The target is the bacterial CRISPR-associated endonuclease Cas6.

Target sequence: MNATFWQEEQDEEQFVVPDNVVDLIFRIKCPSLPVDHAWSLSDEIHRELPWFPLEPQAGLHLIYGADSGNGWVRPSDGGETLYLSRRTPLILRLPKERLDEATKLSGKTLDIDGFAMEIGKSHTRFLAMTTTLYCRYLACETGQSEDEFVQSAVESLQSLNLRFKKVLCGKGTLFTTPQAPLLTRSLMVAGLSLDDAVTLQEYGIGPHRIRGFGLFVPHKTV

Starting minibinder sequence: DAERARAARRFERNPTDLVVAVEFLAAMGDGPLTDEEERLSRLAEEVYRRHGWYSADANGRIFRR

The two are predicted to dock like this:
Amino acid sequence: MNATFWQEEQDEEQFVVPDNVVDLIFRIKCPSLPVDHAWSLSDEIHRELPWFPLEPQAGLHLIYGADSGNGWVRPSDGGETLYLSRRTPLILRLPKERLDEATKLSGKTLDIDGFAMEIGKSHTRFLAMTTTLYCRYLACETGQSEDEFVQSAVESLQSLNLRFKKVLCGKGTLFTTPQAPLLTRSLMVAGLSLDDAVTLQEYGIGPHRIRGFGLFVPHKTV
Amino acid sequence: DAERARAARRFERNPTDLVVAVEFLAAMGDGPLTDEEERLSRLAEEVYRRHGWYSADANGRIFRR
């Protein structure tokens, strides 16, 4: 009779997301942290994982309570402190070869400008299979107009050989750095192929990916 | 074509959803649109403008809010 079980693995007609780069998701205990935490959080991660800032495919997900599409409401009283739900994770984007080293964060407590973040257990998540991607914080160059920002972003996408149909630019967000204030803008890219969407998620665009900038994710609507 | 029709049905079922509106606009592309597709495109553009976004084409040209 037939031992045809082998053939079913090869008859799949689906796009398979490569696992070269994944999201490593840590459970955390962190009731609150500063709204502006890109440098203080990334400094603690770099201190615990000294290889992280040297890894070209490493990326940091900043914490904003939830994706913008989930209806997270910022405090109105000056915006200095972000209060987190118990489900809010810490997420690092990493090549799979770095996962074992990164899990050493589990059991650590990070000090983010005096706010404690206890790091728990982790799991991995494949990159998204979607044709629309969102970058919440894409760094602007000093003195860059909105038109120059968009042109530079399009050129960066094209330098990765990405084809896309639509680019949307959102409003700016200002971050504190040791040198100077850093302006960022959000960017949405639509009409990507699945292959191009994986590439954009693996590499991002722009500077400071290890500080939480230039990282692309699916945009949730609510 | 089938892709445009699928995107239009999805947008009509989710007329305030940002991602659905943007994906509808991407599916319309640069080719000529029917009167109905033009109407739906204007509605989809209003969705992202209400969220404080503005668009550019693949060459970086800005469409004003």

All structures and changes in binding described here are computed predictions, not laboratory measurements.

The first candidate, E23N/W53T in shorthand or E23->N/W53->T in full, ranks far below the starting design. The binder's E23, on its second helix, originally hydrogen bonds to target T132, while its loop residue W53 lies across target Y134, L168 to G170 and S186 to M188. The edited binder cannot be placed reliably. Threonine probably covers little of the surface that tryptophan does, but the two edits cannot be judged separately. The starting design remains the incumbent, the best so far and the basis for the next candidate.

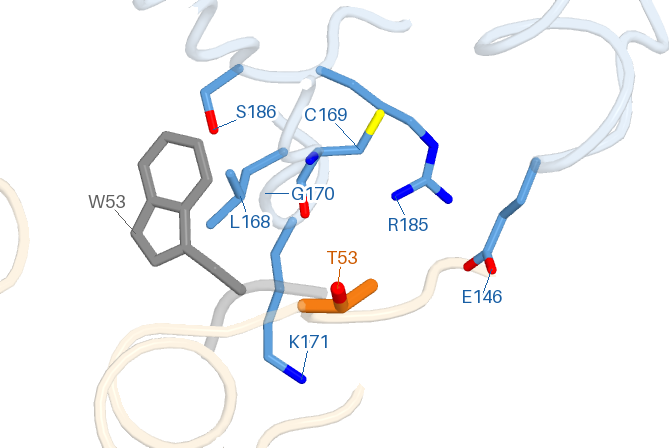
W53->T is laid onto the earlier pose, with the old side chain gray, the new one orange, and target residues including L168, C169, G170 and S186 blue. Dashes in these pictures mark polar contacts in a single prediction; the description keeps to bonds found in a majority of the models.

With G52->Q/R65->Q, predicted binding is much weaker. Binder G52 only grazes target C169, G170 and K171, and binder R65 has no lasting contact. The candidate's position on the target is uncertain. The loop beside W53 may need glycine's small size or backbone freedom, although an effect of the other edit cannot be excluded.

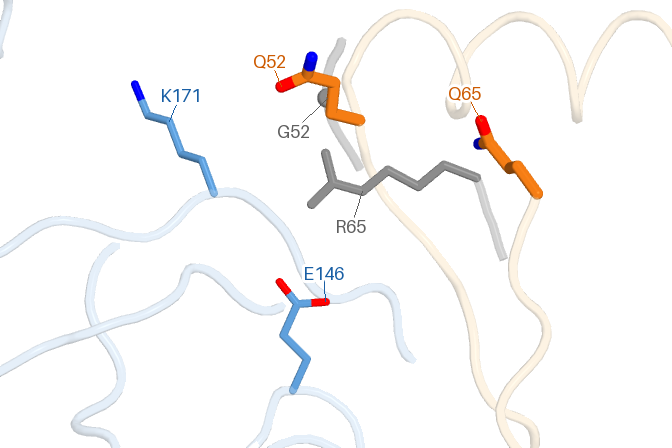
G52->Q/R65->Q is shown with target E146 and K171.

A26->E scores below the incumbent. The alanine, on the binder's second helix, rests against target K165. A glutamate might seem a natural partner for that lysine, but no dependable bound structure emerges to show such a pair. Perhaps the site is too enclosed for a longer, charged side chain.

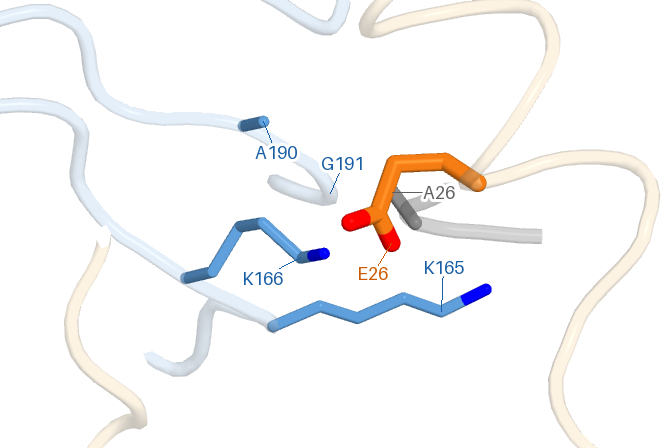
A26->E is shown with target K165, K166, A190 and G191.

The predicted effect of A26->L/Y48->R is strongly negative. In the incumbent, A26 meets target K165, and Y48, on the third helix, leans on target L168. The candidate has no trustworthy placement. Leucine could crowd the first site, or arginine could bring an unwelcome charge to the second.

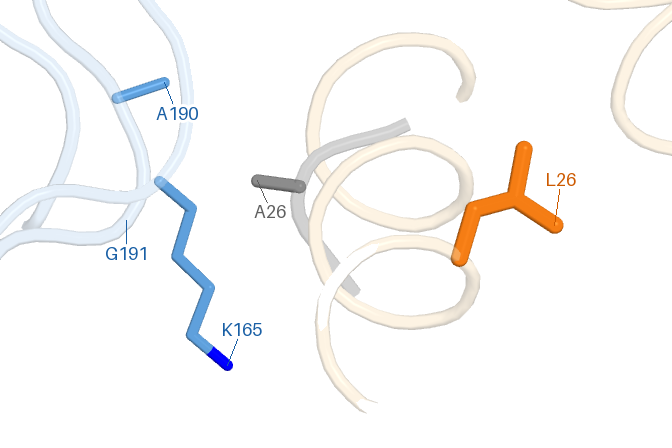
A26->L is laid onto the earlier pose beside target K165, A190 and G191.

Predicted affinity decreases with V19->Q. This valine on the binder's second helix nestles against target T132, H219 and T221. The glutamine variant's contacts are too uncertain to read, but a flexible polar chain is plausibly a poor substitute for a compact nonpolar one.

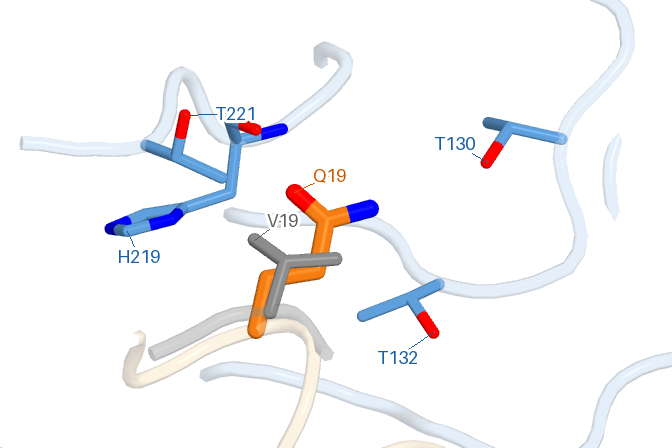
V19->Q appears among target T130, T132, H219 and T221.

Y54->R ranks higher than the incumbent. The tyrosine, on the binder's strand, lies against target E146 while its backbone hydrogen bonds to the backbone of target C169. Arginine keeps that bond and forms a salt bridge with E146. Giving the acidic side chain a positively charged partner is the likely source of the gain, and the edit is carried forward.

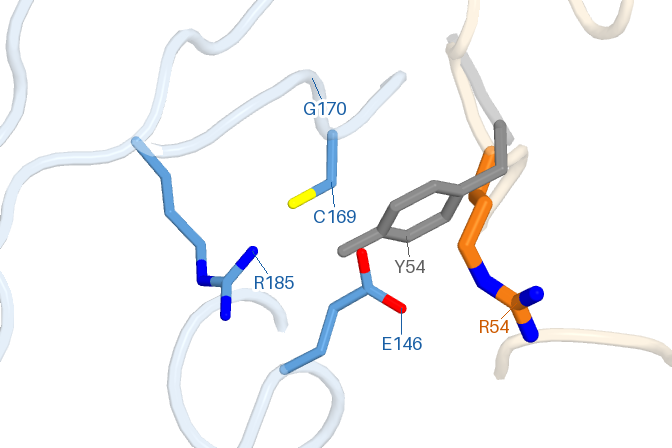
Y54->R is shown with target E146, C169, G170 and R185.

V19->Y scores far below the new incumbent. Here the binder's valine touches target T132 and H219, whereas tyrosine touches M188 and H219. Elsewhere, binder I62 loses contact with target E146. The ring may be too bulky for the valine's place, shifting how the binder sits.

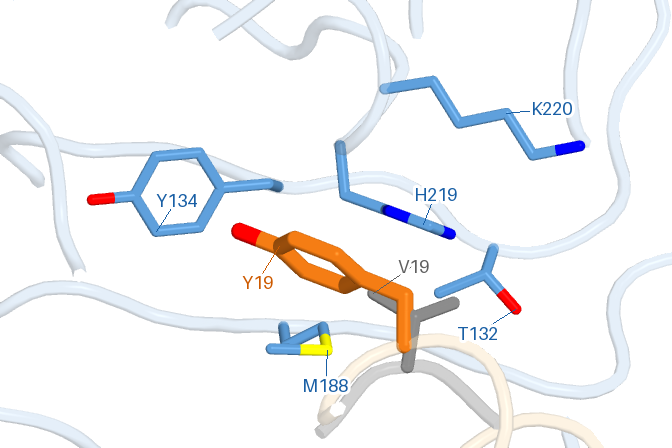
V19->Y appears with target T132, Y134, M188, H219 and K220.

For W53->S, predicted binding is far weaker. The binder gives up the ring that spans the target strands around Y134, L168 and M188, and no reliable bound arrangement remains. Because this edit comes alone, it isolates the tryptophan's importance: a small polar side chain apparently cannot replace its broad, mostly nonpolar face.

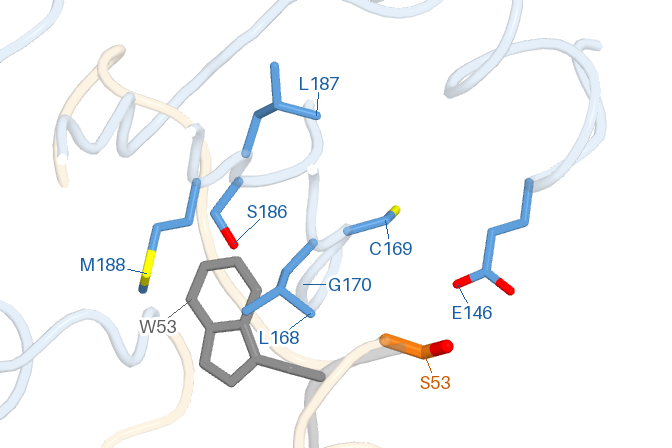
W53->S is laid onto the earlier pose, with target residues including L168, C169, S186 and M188.

R54->V/S55->Q has a negative predicted effect. On the binder's strand, valine keeps the backbone bond to target C169 and still touches target E146, but cannot form the salt bridge. Glutamine preserves serine's hydrogen bond to target K166 and also lies against that residue. Binder I62 loses its E146 contact. The missing salt bridge is the most natural suspect, though the paired edits leave this open.

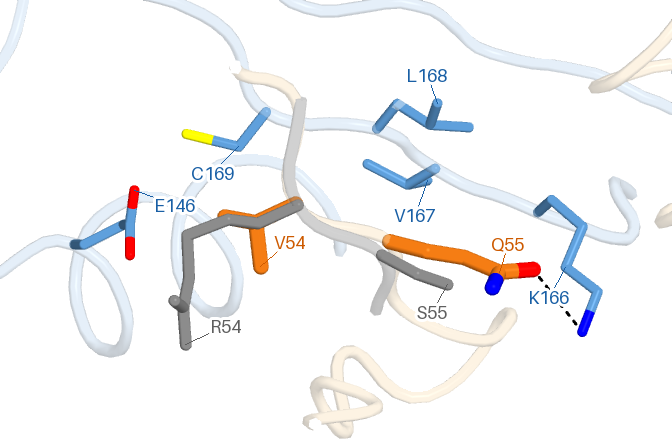
R54->V/S55->Q is shown with target E146 and K166 to C169.

With V19->N, predicted affinity decreases sharply. Asparagine retains the valine's contact with target H219 and adds a hydrogen bond to the backbone of target K220, but neither it nor binder E23 now packs against target T132. A new hydrogen bond need not be a net gain, since polar groups give up water to make it. Taken with glutamine and tyrosine, this suggests that position 19 prefers a compact nonpolar side chain.

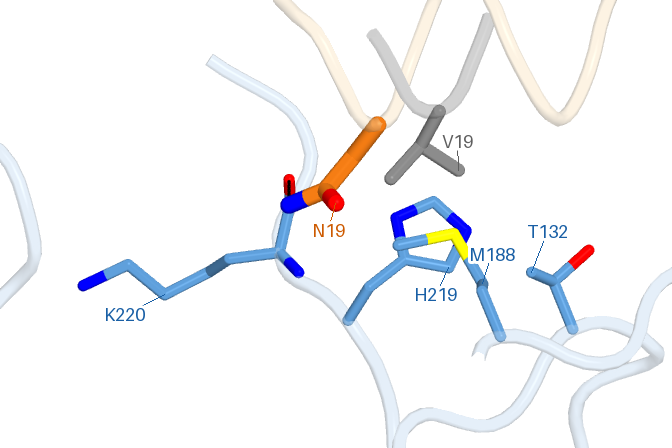
V19->N appears with target T132, M188, H219 and K220.

G60->H/I62->H ranks about level with the incumbent. In this binder loop, G60 skims the target helix from D147 to V154, and I62 sits against target E146, D147 and V150. After the edits, H60 has no consistent contact and H62 only brushes target Q158, while binder A56 gains contact with target V150 and V167. That new packing may offset what is lost. Neither edit is kept.

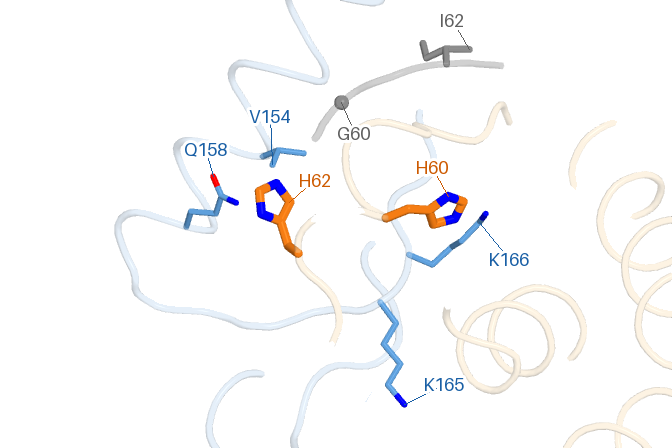
G60->H/I62->H is shown with the old binder laid onto the new pose, alongside target V154, Q158, K165 and K166.

E23->R ranks far lower than the incumbent. The binder's glutamate both touches and hydrogen bonds to target T132, and with arginine the complex cannot be modelled with confidence. The edit reverses the charge, lengthens the side chain and swaps a hydrogen bond acceptor for a donor, any of which could spoil the fit.

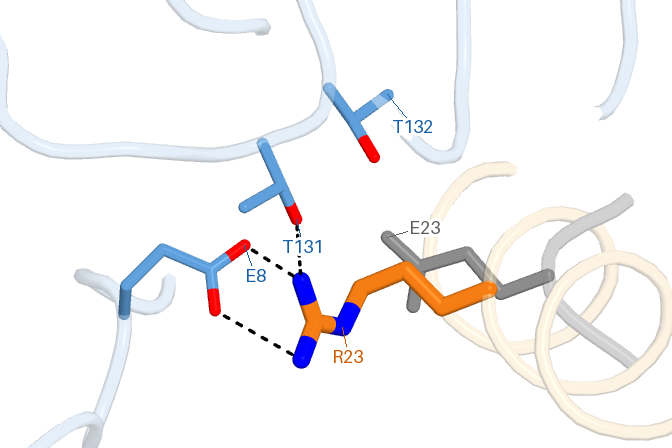
E23->R is shown with target E8, T131 and T132.

Predicted binding is weaker with R54->M. Methionine keeps the backbone bond to target C169 and lies against both C169 and E146, but the salt bridge is gone. Binder A58 gains a backbone hydrogen bond to target Q158, while binder I62 loses target E146. Since even a long, flexible neutral side chain falls short, arginine's charge seems to be what sets it apart.

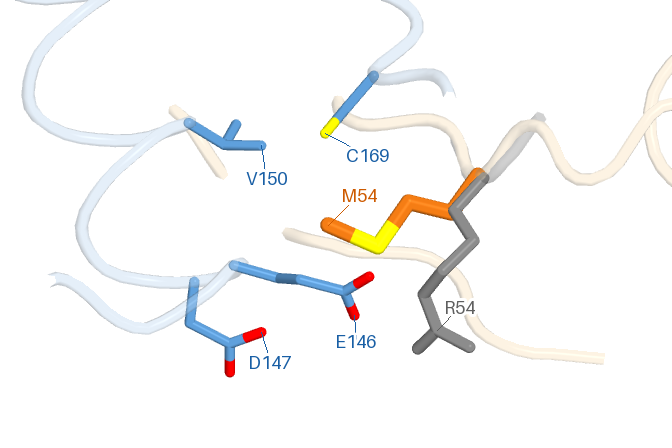
R54->M appears with target E146, D147, V150 and C169.

E3->K leaves predicted affinity essentially unchanged. The glutamate, on the binder's first helix, makes only glancing contact with target K165, and the lysine finds no steady partner. This position is probably too peripheral for its charge to matter, and the incumbent stays.

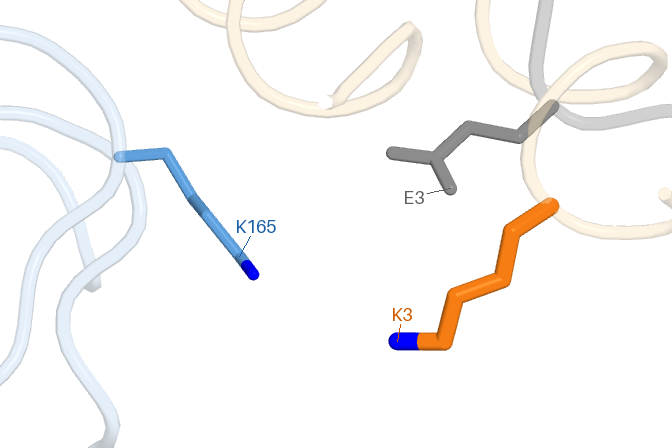
E3->K is shown with target K165.

F63->I scores above the incumbent. Neither side chain at this binder loop position makes lasting contact with the target, so direct contacts do not explain the result. Elsewhere, binder I62 gains a backbone hydrogen bond to target D147, and binder D17 comes against target T221, which may reflect a change in how the binder settles. The edit joins R54 in the incumbent.

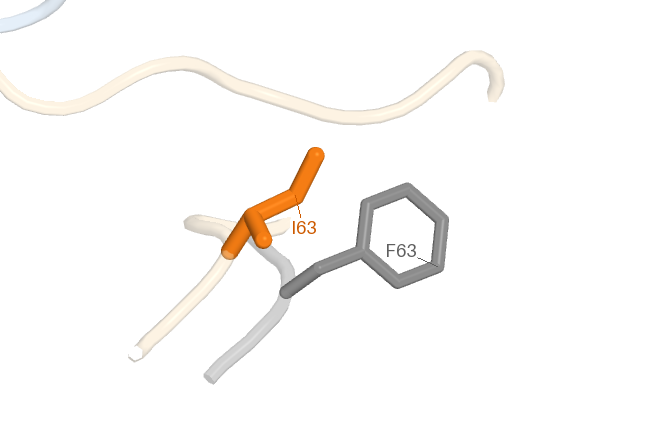
F63->I is shown with no target residue near enough to be drawn.

With Y48->V/S55->L, predicted affinity increases. Valine on the binder's third helix maintains the tyrosine's contact with target L168. On the strand, leucine trades serine's hydrogen bond to target K166 for packing against both K166 and L168. Binder R54 adds packing against target E146, and binder A58 against target F164 and K165. Meanwhile, binder D17 loses target T221, and binder V19 loses target T132 and T221. A better nonpolar cluster around L168 may outweigh those losses, although neither edit can be credited alone. Both are kept.

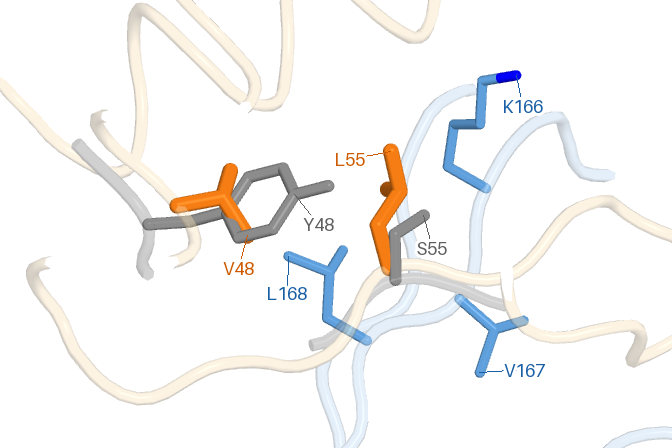
Y48->V/S55->L appears with target K166, V167 and L168.

The best design overall carries Y48->V/Y54->R/S55->L/F63->I. It ranks far above the start, and its interface is predicted with confidence.

Final sequence: DAERARAARRFERNPTDLVVAVEFLAAMGDGPLTDEEERLSRLAEEVVRRHGWRLADANGRIIRR

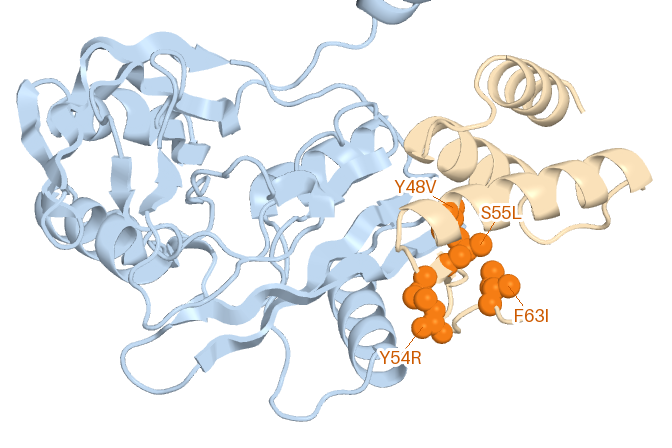
The whole final complex is shown with the target pale blue, the binder pale orange, and side chains that differ from the start as orange spheres.

Against this target, the predictions favor a binder that covers the strand surface around target Y134, L168 and M188 with nonpolar side chains. The large ring of binder W53 is central, supported by L18 and V22 and by V48 and L55, which are favored as a pair. The binder's strand makes backbone hydrogen bonds from positions 54 and 56 to target C169 and V167, and position 54 does best with a positively charged arginine that reaches target E146. On the binder's second helix, the preferred residues are a compact valine at 19 against target H219, a hydrogen-bonding glutamate at 23 against target T132, and a small alanine at 26 beside target K165 and A190. Isoleucine is favored over phenylalanine at binder position 63, apparently for indirect reasons.

The same predictions argue against small polar residues at binder position 53, polar or bulky ones at 19, arginine at 23, glutamate at 26 and neutral replacements for R54. Binder G52 is safest left alone, although the evidence comes only from a paired edit. Binder positions 3, 60 and 62 tolerate the edits tried, without predicted benefit.